User: The target is a RidA family protein from Pseudomonadota, and the binder is an antibody Fv.

Target sequence: MTMPIPSNPPTVSPPVGAYSHVVQVKAGSDLFYIAGQVGLTPEGVLPASLEEQAEQAFANIARILTAEGMTAANLVKLNLYIVMGHPAATVRAARIKALGADIKAASTLVYVPQLVEPKYLVEVEAVAAR

Starting antibody: VH: QVQLQESGPGLVAPSQSLSITCTVSGFSLTSYALNWVRQPPGKGLEWLGMITVSGKTFYNSALKSRLSISKDNSKSQVFLKMNSLHTDDTARYYCARADYAAMAYWGQGTTVTVSS VL: DIVLTQSPASLSASVGETVTITCRASGNVYNALAWYQQKQGKSPQLLVYYTNNLLDGVPSRFSGSGSGTQYSLKINSLQPDDFGSYYCQHLNVPRTFGGGTKLEIK

A model of the two together, with the target as the first chain:
Amino acid sequence: MTMPIPSNPPTVSPPVGAYSHVVQVKAGSDLFYIAGQVGLTPEGVLPASLEEQAEQAFANIARILTAEGMTAANLVKLNLYIVMGHPAATVRAARIKALGADIKAASTLVYVPQLVEPKYLVEVEAVAAR
Amino acid sequence: QVQLQESGPGLVAPSQSLSITCTVSGFSLTSYALNWVRQPPGKGLEWLGMITVSGKTFYNSALKSRLSISKDNSKSQVFLKMNSLHTDDTARYYCARADYAAMAYWGQGTTVTVSS
Amino acid sequence: DIVLTQSPASLSASVGETVTITCRASGNVYNALAWYQQKQGKSPQLLVYYTNNLLDGVPSRFSGSGSGTQYSLKINSLQPDDFGSYYCQHLNVPRTFGGGTKLEIK
């Protein structure tokens, strides 16, 4: 198993949060492209609040990683999409709860006008490697 | 409800092979990876290895040459094989399902004694 | 392979006391660390995953903390049900357990 290699080149200002500027994946690694996860439970239930949806979306990422023998340390890239008007801090807290505080993945967080269904408040997609 | 149950030989002679079956219910082996752990009498836990949903296996580095993990998804069974047994392999053997990479569900374990 | 060193190996304490068990890793485990409780004659039970996340149903008197190579499990206001053995485990493959801490009633 080969872990992704995070780094922060000193010629760029330090990360302002829990992420790395660059994550290198070595040749010969298995790459896992993880489809966007919304706050649906395994039973197909969608919680109403942003907090619960974000916790569930990241829990879904963690469960997918576990199924293939990975942890959050195997994450290469996270993309977080939050519906405008909802606090990003709540989504970051949910990420820490599900994936731990020491996340080294490269990360992009953006606000969007709407996800594919209006009831979805957050979506998280990921790339992992091992 | 999630259940895991180990079934093994009980007593095995040194130099022989150990085979243990973990039978699961309440979930599918196409959805969850499975881990093997052992515990010698009066001692701590030792992770042996795992098999992923896709069938990829990972092993404890010190034991890798003697271990083989396989599964049959249709029978809901995971198999542990260990070759060239020593008396030091006497232990309780567990299978466990991981959630968040941590082992949230454990079988009751089965005791294997390696003795002449 | 990552080696986990737990301390202390054994600990005596009274009901109502607060105890802390430590787990030191030989390399960075990226917060991928779990804590288990095992009562004599029983299977291990997961308490904490990813350093500080309590499994549902675990009493809030349990808390985990740490980063990098240094991790702790704290048990506030010990109850009779809390006595037993405790193990840390890092969750990156290949996984390893700490040597265990036996928590005994004083």

Where does the antibody sit?

Model: It covers the target's helical stretch from Ala59 to Glu68, the adjoining Gly69 to Ala73, and a helix end and loop from Lys97 to Lys104. Target Met1 and Arg130 also take part. All structures and outcomes here come from computation, with nothing measured in an experiment. Numbering runs sequentially along each chain, and each step is compared with the template, the best design so far.

User: What happens with heavy-chain p.Tyr100Leu / light-chain p.Val93Gln?

Model: This pair is predicted to boost binding and becomes the template. Heavy-chain Tyr100 lies against target Ala59 and Ala62, whereas leucine meets Ala59 and Arg63, and neighbouring heavy-chain Asp99 gains a salt bridge to Arg63. The smaller side chain may make room for that pairing. Light-chain Gln93 keeps valine's contact with target Met1 and adds a hydrogen bond to the Gly69 backbone. Either swap could be responsible.

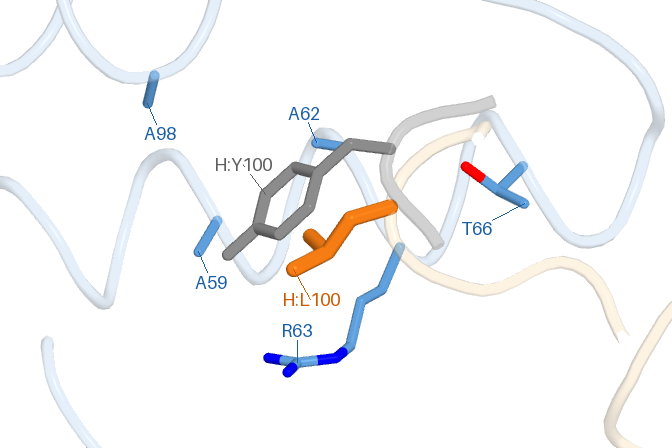
Heavy-chain p.Tyr100Leu is shown with the old side chain gray, the new one orange, and target residues including Ala59, Ala62 and Arg63 blue. Throughout, dashed lines are the polar contacts of just the one model drawn; the text goes by what most predictions agree on, which may be fewer bonds.

User: And heavy-chain p.Asp99Ile / light-chain p.Asn92Arg?

Model: These swaps are predicted to diminish binding greatly, so the template stays. Isoleucine cannot form aspartate's salt bridge to target Arg63, and arginine is much longer than the asparagine that hydrogen-bonds to target Thr71. The variant cannot be placed reliably on the target, so those explanations rest on the old contacts alone.

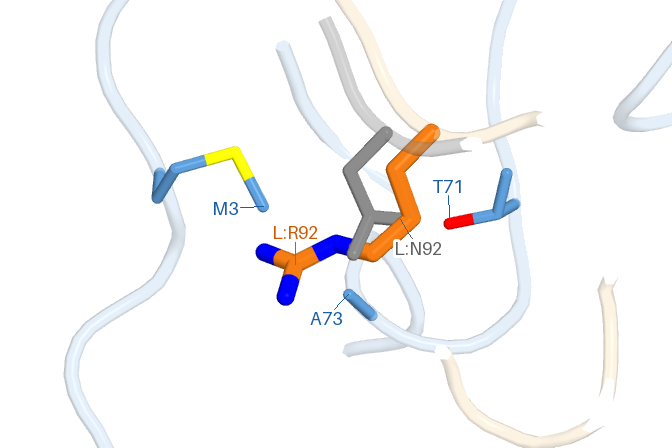
Light-chain p.Asn92Arg appears beside target Met3, Thr71 and Ala73.

User: What about heavy-chain p.Ser31Gly?

Model: Predicted binding is essentially unchanged, and the swap is not kept. Serine and glycine both only graze target Ala67, which suggests this side chain contributes little.

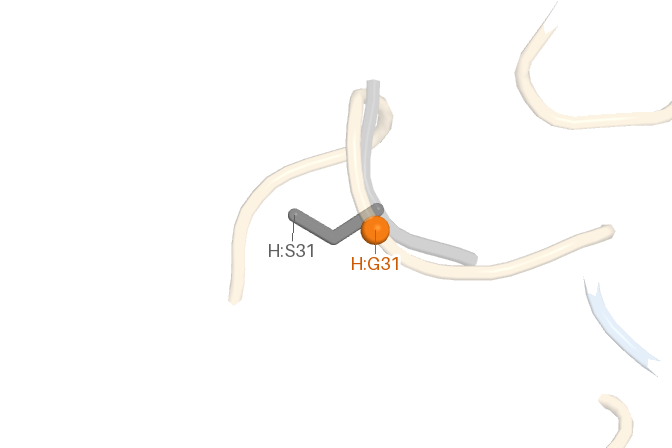
Heavy-chain p.Ser31Gly is shown with no target residue near enough to draw.

User: How does light-chain p.Tyr30Gln fare?

Model: Binding is predicted to hold about level, so the template keeps tyrosine. Both residues rest against target Ala73 and Lys104, and glutamine also reaches Asp102. An aromatic ring seems optional here.

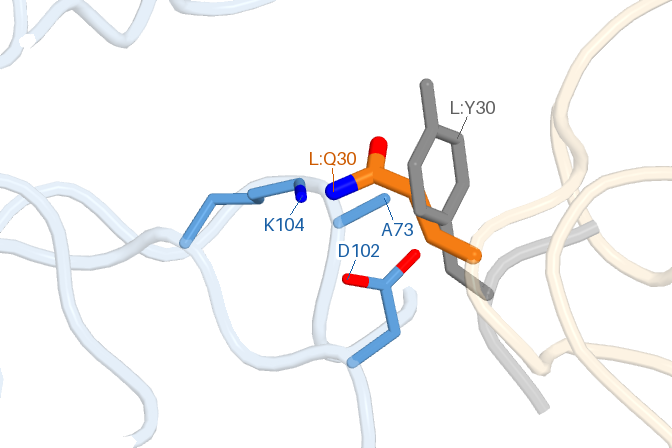
Light-chain p.Tyr30Gln is drawn with target Ala73, Asp102 and Lys104.

User: What does heavy-chain p.Leu100Ser / light-chain p.Asn52Asp do?

Model: It is predicted to diminish binding and is set aside. Where leucine fits against target Ala59 and Arg63, serine merely brushes Arg63 and Thr66, and the salt bridge from heavy-chain Asp99 disappears. Serine may be too small and polar for this helix face. Light-chain position 52 goes from no lasting contact to a faint one with target Lys97, and its share is unknown.

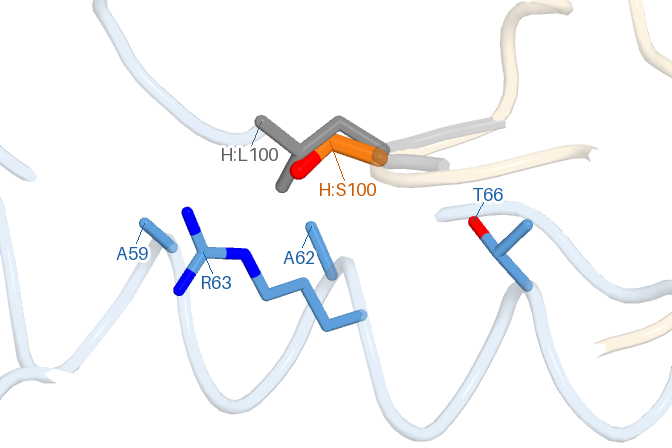
Heavy-chain p.Leu100Ser appears with target Ala59, Arg63 and Thr66.

User: And heavy-chain p.Leu100Tyr / light-chain p.Asn92Phe?

Model: Together they are predicted to diminish binding sharply, and neither is kept. The restored tyrosine only skims target Thr66, giving up leucine's packing, and the Arg63 salt bridge goes again. Phenylalanine leans on target Met3 and Ala73 but cannot make asparagine's hydrogen bond to Thr71. The new nonpolar contacts apparently fail to repay these losses.

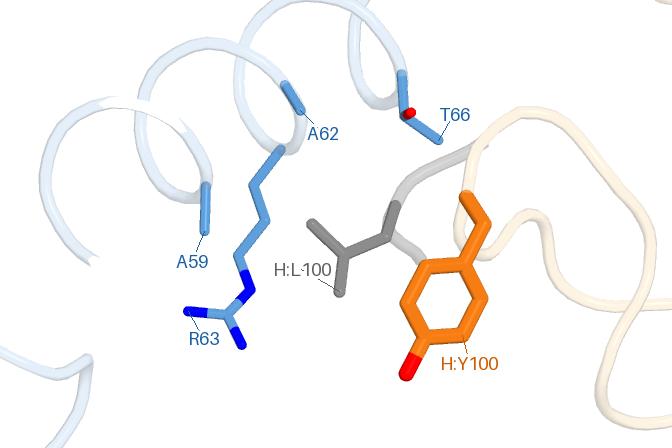
Heavy-chain p.Leu100Tyr is shown near target Ala59, Arg63 and Thr66.

User: What comes of heavy-chain p.Val53Glu / light-chain p.Leu91Ile?

Model: Predicted binding is greatly diminished, and the template stands. Heavy-chain Val53 normally nestles against target Ala67, their backbones hydrogen-bonded, while light-chain Leu91 hardly reaches target Thr71. Glutamate would bring negative charge near target Glu68. Repulsion is plausible, but there is no dependable model of this complex to confirm it.

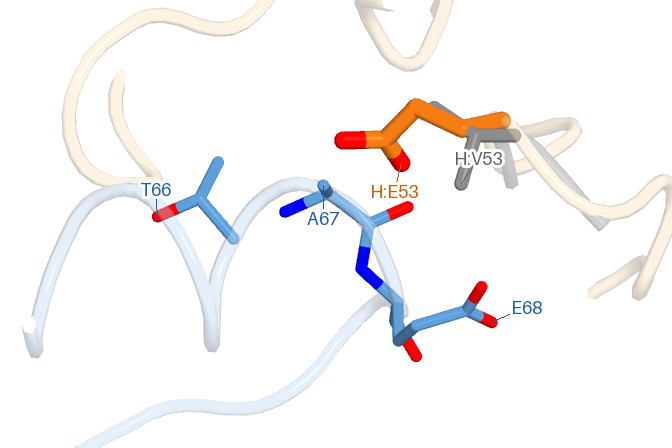
Heavy-chain p.Val53Glu is laid onto the earlier design's pose beside target Thr66, Ala67 and Glu68.

User: What about heavy-chain p.Leu34Val / light-chain p.Asn31Ser?

Model: This step is predicted to boost binding, and both swaps enter the template. Like asparagine, serine touches target Gly100 and hydrogen-bonds to the backbone of Ala101 and Asp102. It adds bonds to Asp102 through its own backbone and hydroxyl, and the backbone of light-chain Gly68 joins in. The shorter side chain may let the target's aspartate settle closer. Heavy-chain position 34 has no steady contact before or after, though an indirect effect is possible.

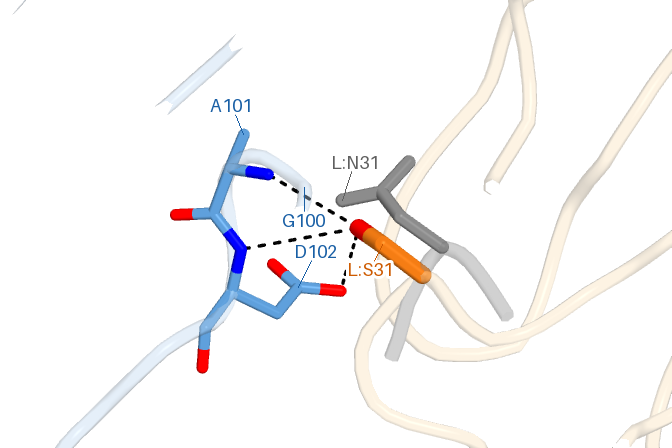
Light-chain p.Asn31Ser is drawn with target Gly100, Ala101 and Asp102.

User: How does heavy-chain p.Lys56Ser / light-chain p.Ser31Asn fare?

Model: The combination is predicted to diminish binding and is dropped. Heavy-chain Ser56 hydrogen-bonds to target Arg130, removing a close pair of positive charges but also lysine's packing. Light-chain Asn31 gives up serine's extra bonds to target Asp102. That fits a preference for serine at position 31, although neither step isolates it.

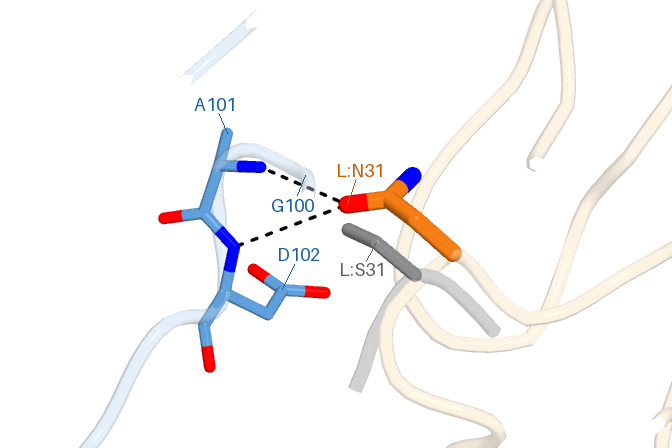
Light-chain p.Ser31Asn appears beside target Gly100, Ala101 and Asp102.

User: And heavy-chain p.Val53Ile / p.Phe58Ile?

Model: Binding is predicted to diminish, so the template is retained. Ile53 preserves valine's contacts with target Ala67 and also touches Glu68. Ile58 still meets target Met1 but loses phenylalanine's contact with Arg130. Aromatic rings pair well with arginine's flat, charged end, making that loss a plausible cause.

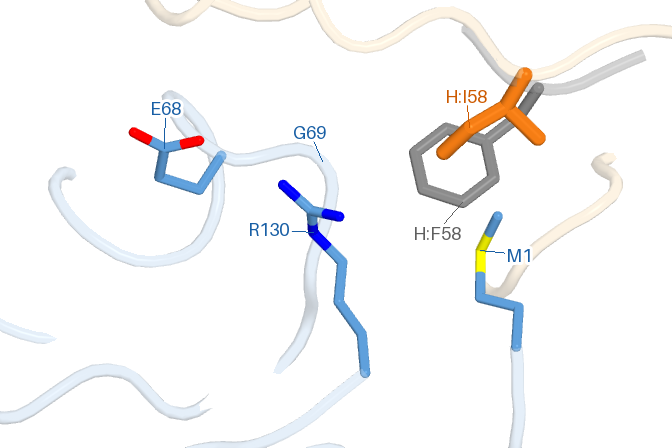
Heavy-chain p.Phe58Ile is shown with target Met1, Glu68, Gly69 and Arg130.

User: What does light-chain p.Ala32Thr / p.Asn92His do?

Model: It is predicted to diminish binding and is not carried forward. Thr32 sits against target Thr71 as alanine does. His92 trades asparagine's hydrogen bond to Thr71 for glancing contacts with target Met3, Thr71 and Ala73, so polarity alone may not suffice there. Light-chain Ser31 also loses its backbone bond to target Asp102.

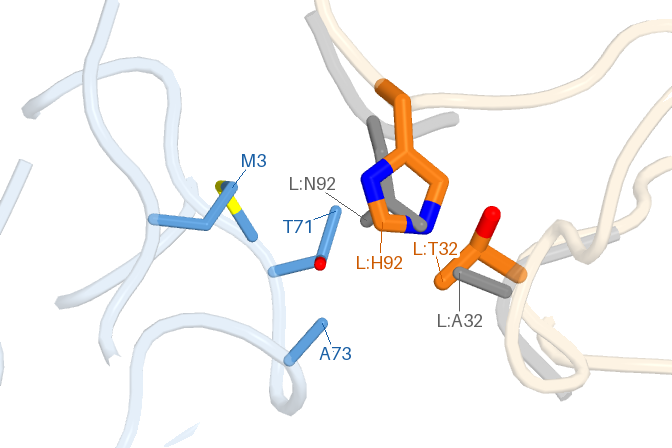
Light-chain p.Ala32Thr / p.Asn92His is drawn with target Met3, Thr71 and Ala73.

User: What about light-chain p.Arg95Gln?

Model: On its own, this swap is predicted to boost binding, and it joins the template. Neither residue holds a contact with the target, so direct interactions do not explain the gain. Heavy-chain Ala33, Val53 and Asp99 gain packing against target Ala67, Glu68 and Arg63, respectively. Perhaps removing a bulky, charged residue lets the heavy-chain loops settle.

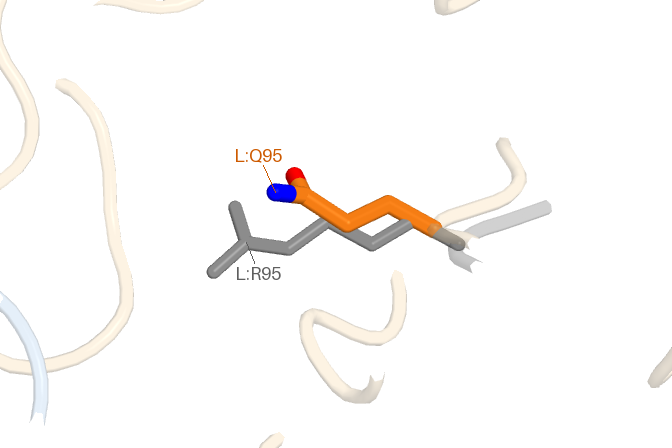
Light-chain p.Arg95Gln is shown with no target residue close enough to include.

User: And heavy-chain p.Ser54Tyr / p.Leu100Lys?

Model: These are predicted to diminish binding by a wide margin, and both are discarded. Tyrosine touches target Glu68 without serine's hydrogen bond. Lysine loses leucine's packing and its backbone bond to target Thr66, and puts a positive charge beside Arg63. Repulsion and the missing bonds could both contribute.

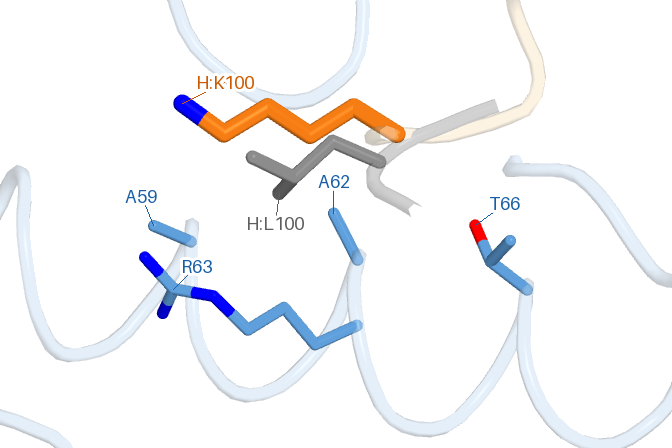
Heavy-chain p.Leu100Lys appears with target Ala59, Arg63 and Thr66.

User: How does heavy-chain p.Val53Asn / light-chain p.Asn92Tyr fare?

Model: The prediction is diminished binding, leaving the template in place. Heavy-chain Asn53 keeps the contacts with target Ala67 and exchanges packing against Glu68 for a hydrogen bond. Light-chain Tyr92, like phenylalanine earlier, meets target Met3 and Ala73 but loses the Thr71 bond. That recurring loss is a likely factor, though heavy-chain Met50 also parts from target Gly69.

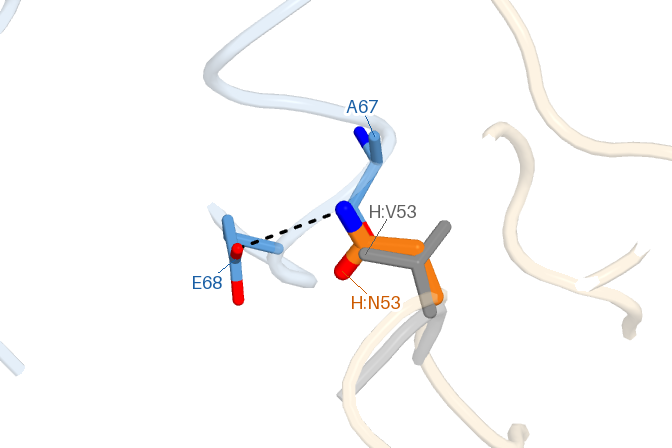
Heavy-chain p.Val53Asn is drawn beside target Ala67 and Glu68.

User: What happens with heavy-chain p.Ala33Ser?

Model: It is predicted to leave binding much the same, so alanine stays. Serine retains the contact with target Ala67 and adds a hydrogen bond to the Thr66 backbone. That bond may only offset the cost of taking a hydroxyl out of water.

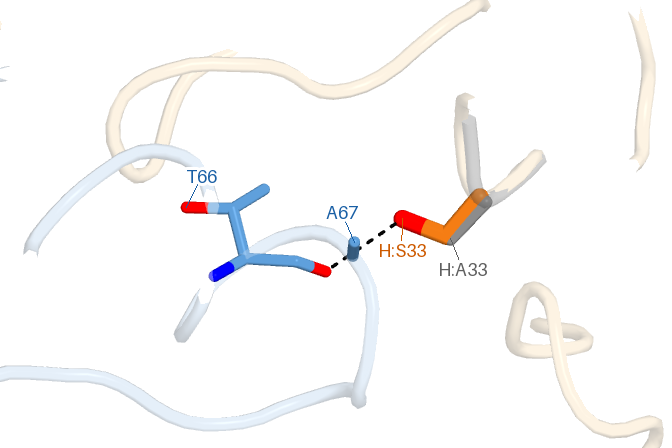
Heavy-chain p.Ala33Ser is shown with target Thr66 and Ala67.

User: Which design is best overall?

Model: It carries heavy-chain p.Leu34Val / p.Tyr100Leu and light-chain p.Asn31Ser / p.Val93Gln / p.Arg95Gln, which together are predicted to boost binding greatly over the start.

Final antibody: VH: QVQLQESGPGLVAPSQSLSITCTVSGFSLTSYAVNWVRQPPGKGLEWLGMITVSGKTFYNSALKSRLSISKDNSKSQVFLKMNSLHTDDTARYYCARADLAAMAYWGQGTTVTVSS VL: DIVLTQSPASLSASVGETVTITCRASGNVYSALAWYQQKQGKSPQLLVYYTNNLLDGVPSRFSGSGSGTQYSLKINSLQPDDFGSYYCQHLNQPQTFGGGTKLEIK

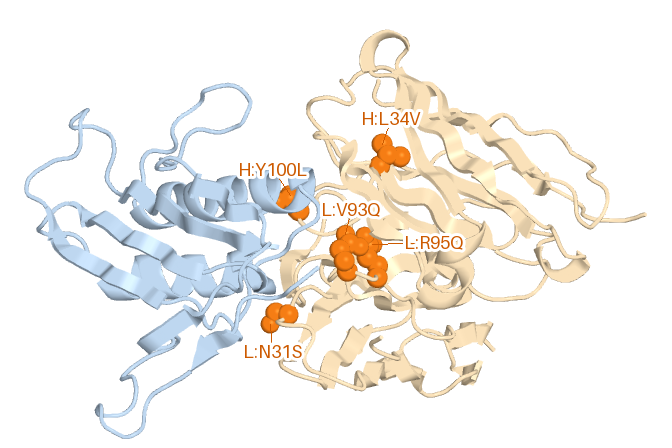
The final complex shows the target in pale blue, the antibody in pale orange, and side chains that differ from the start as orange spheres.

User: What does this target want from a binder?

Model: On the heavy chain, the predictions favor a medium-sized nonpolar Leu100 against target Ala59 and Arg63, with acidic Asp99 pairing with Arg63. They also favor compact Val53 and hydrogen-bonding Ser54 at target Ala67 and Glu68, and aromatic Phe58 beside target Arg130.

On the light chain, they favor neutral polar residues: small Ser31 for target Asp102, Asn92 for target Thr71, and Gln93 for the target's Gly69 backbone. Glutamine is preferred to arginine at light-chain position 95, the only gain traced to a single swap. The other preferences are inferred from pairs.

The predictions argue against bulky replacements for light-chain Asn92, against serine or tyrosine at heavy-chain position 100, and against bringing positive charge to target Arg63 or negative charge to target Glu68.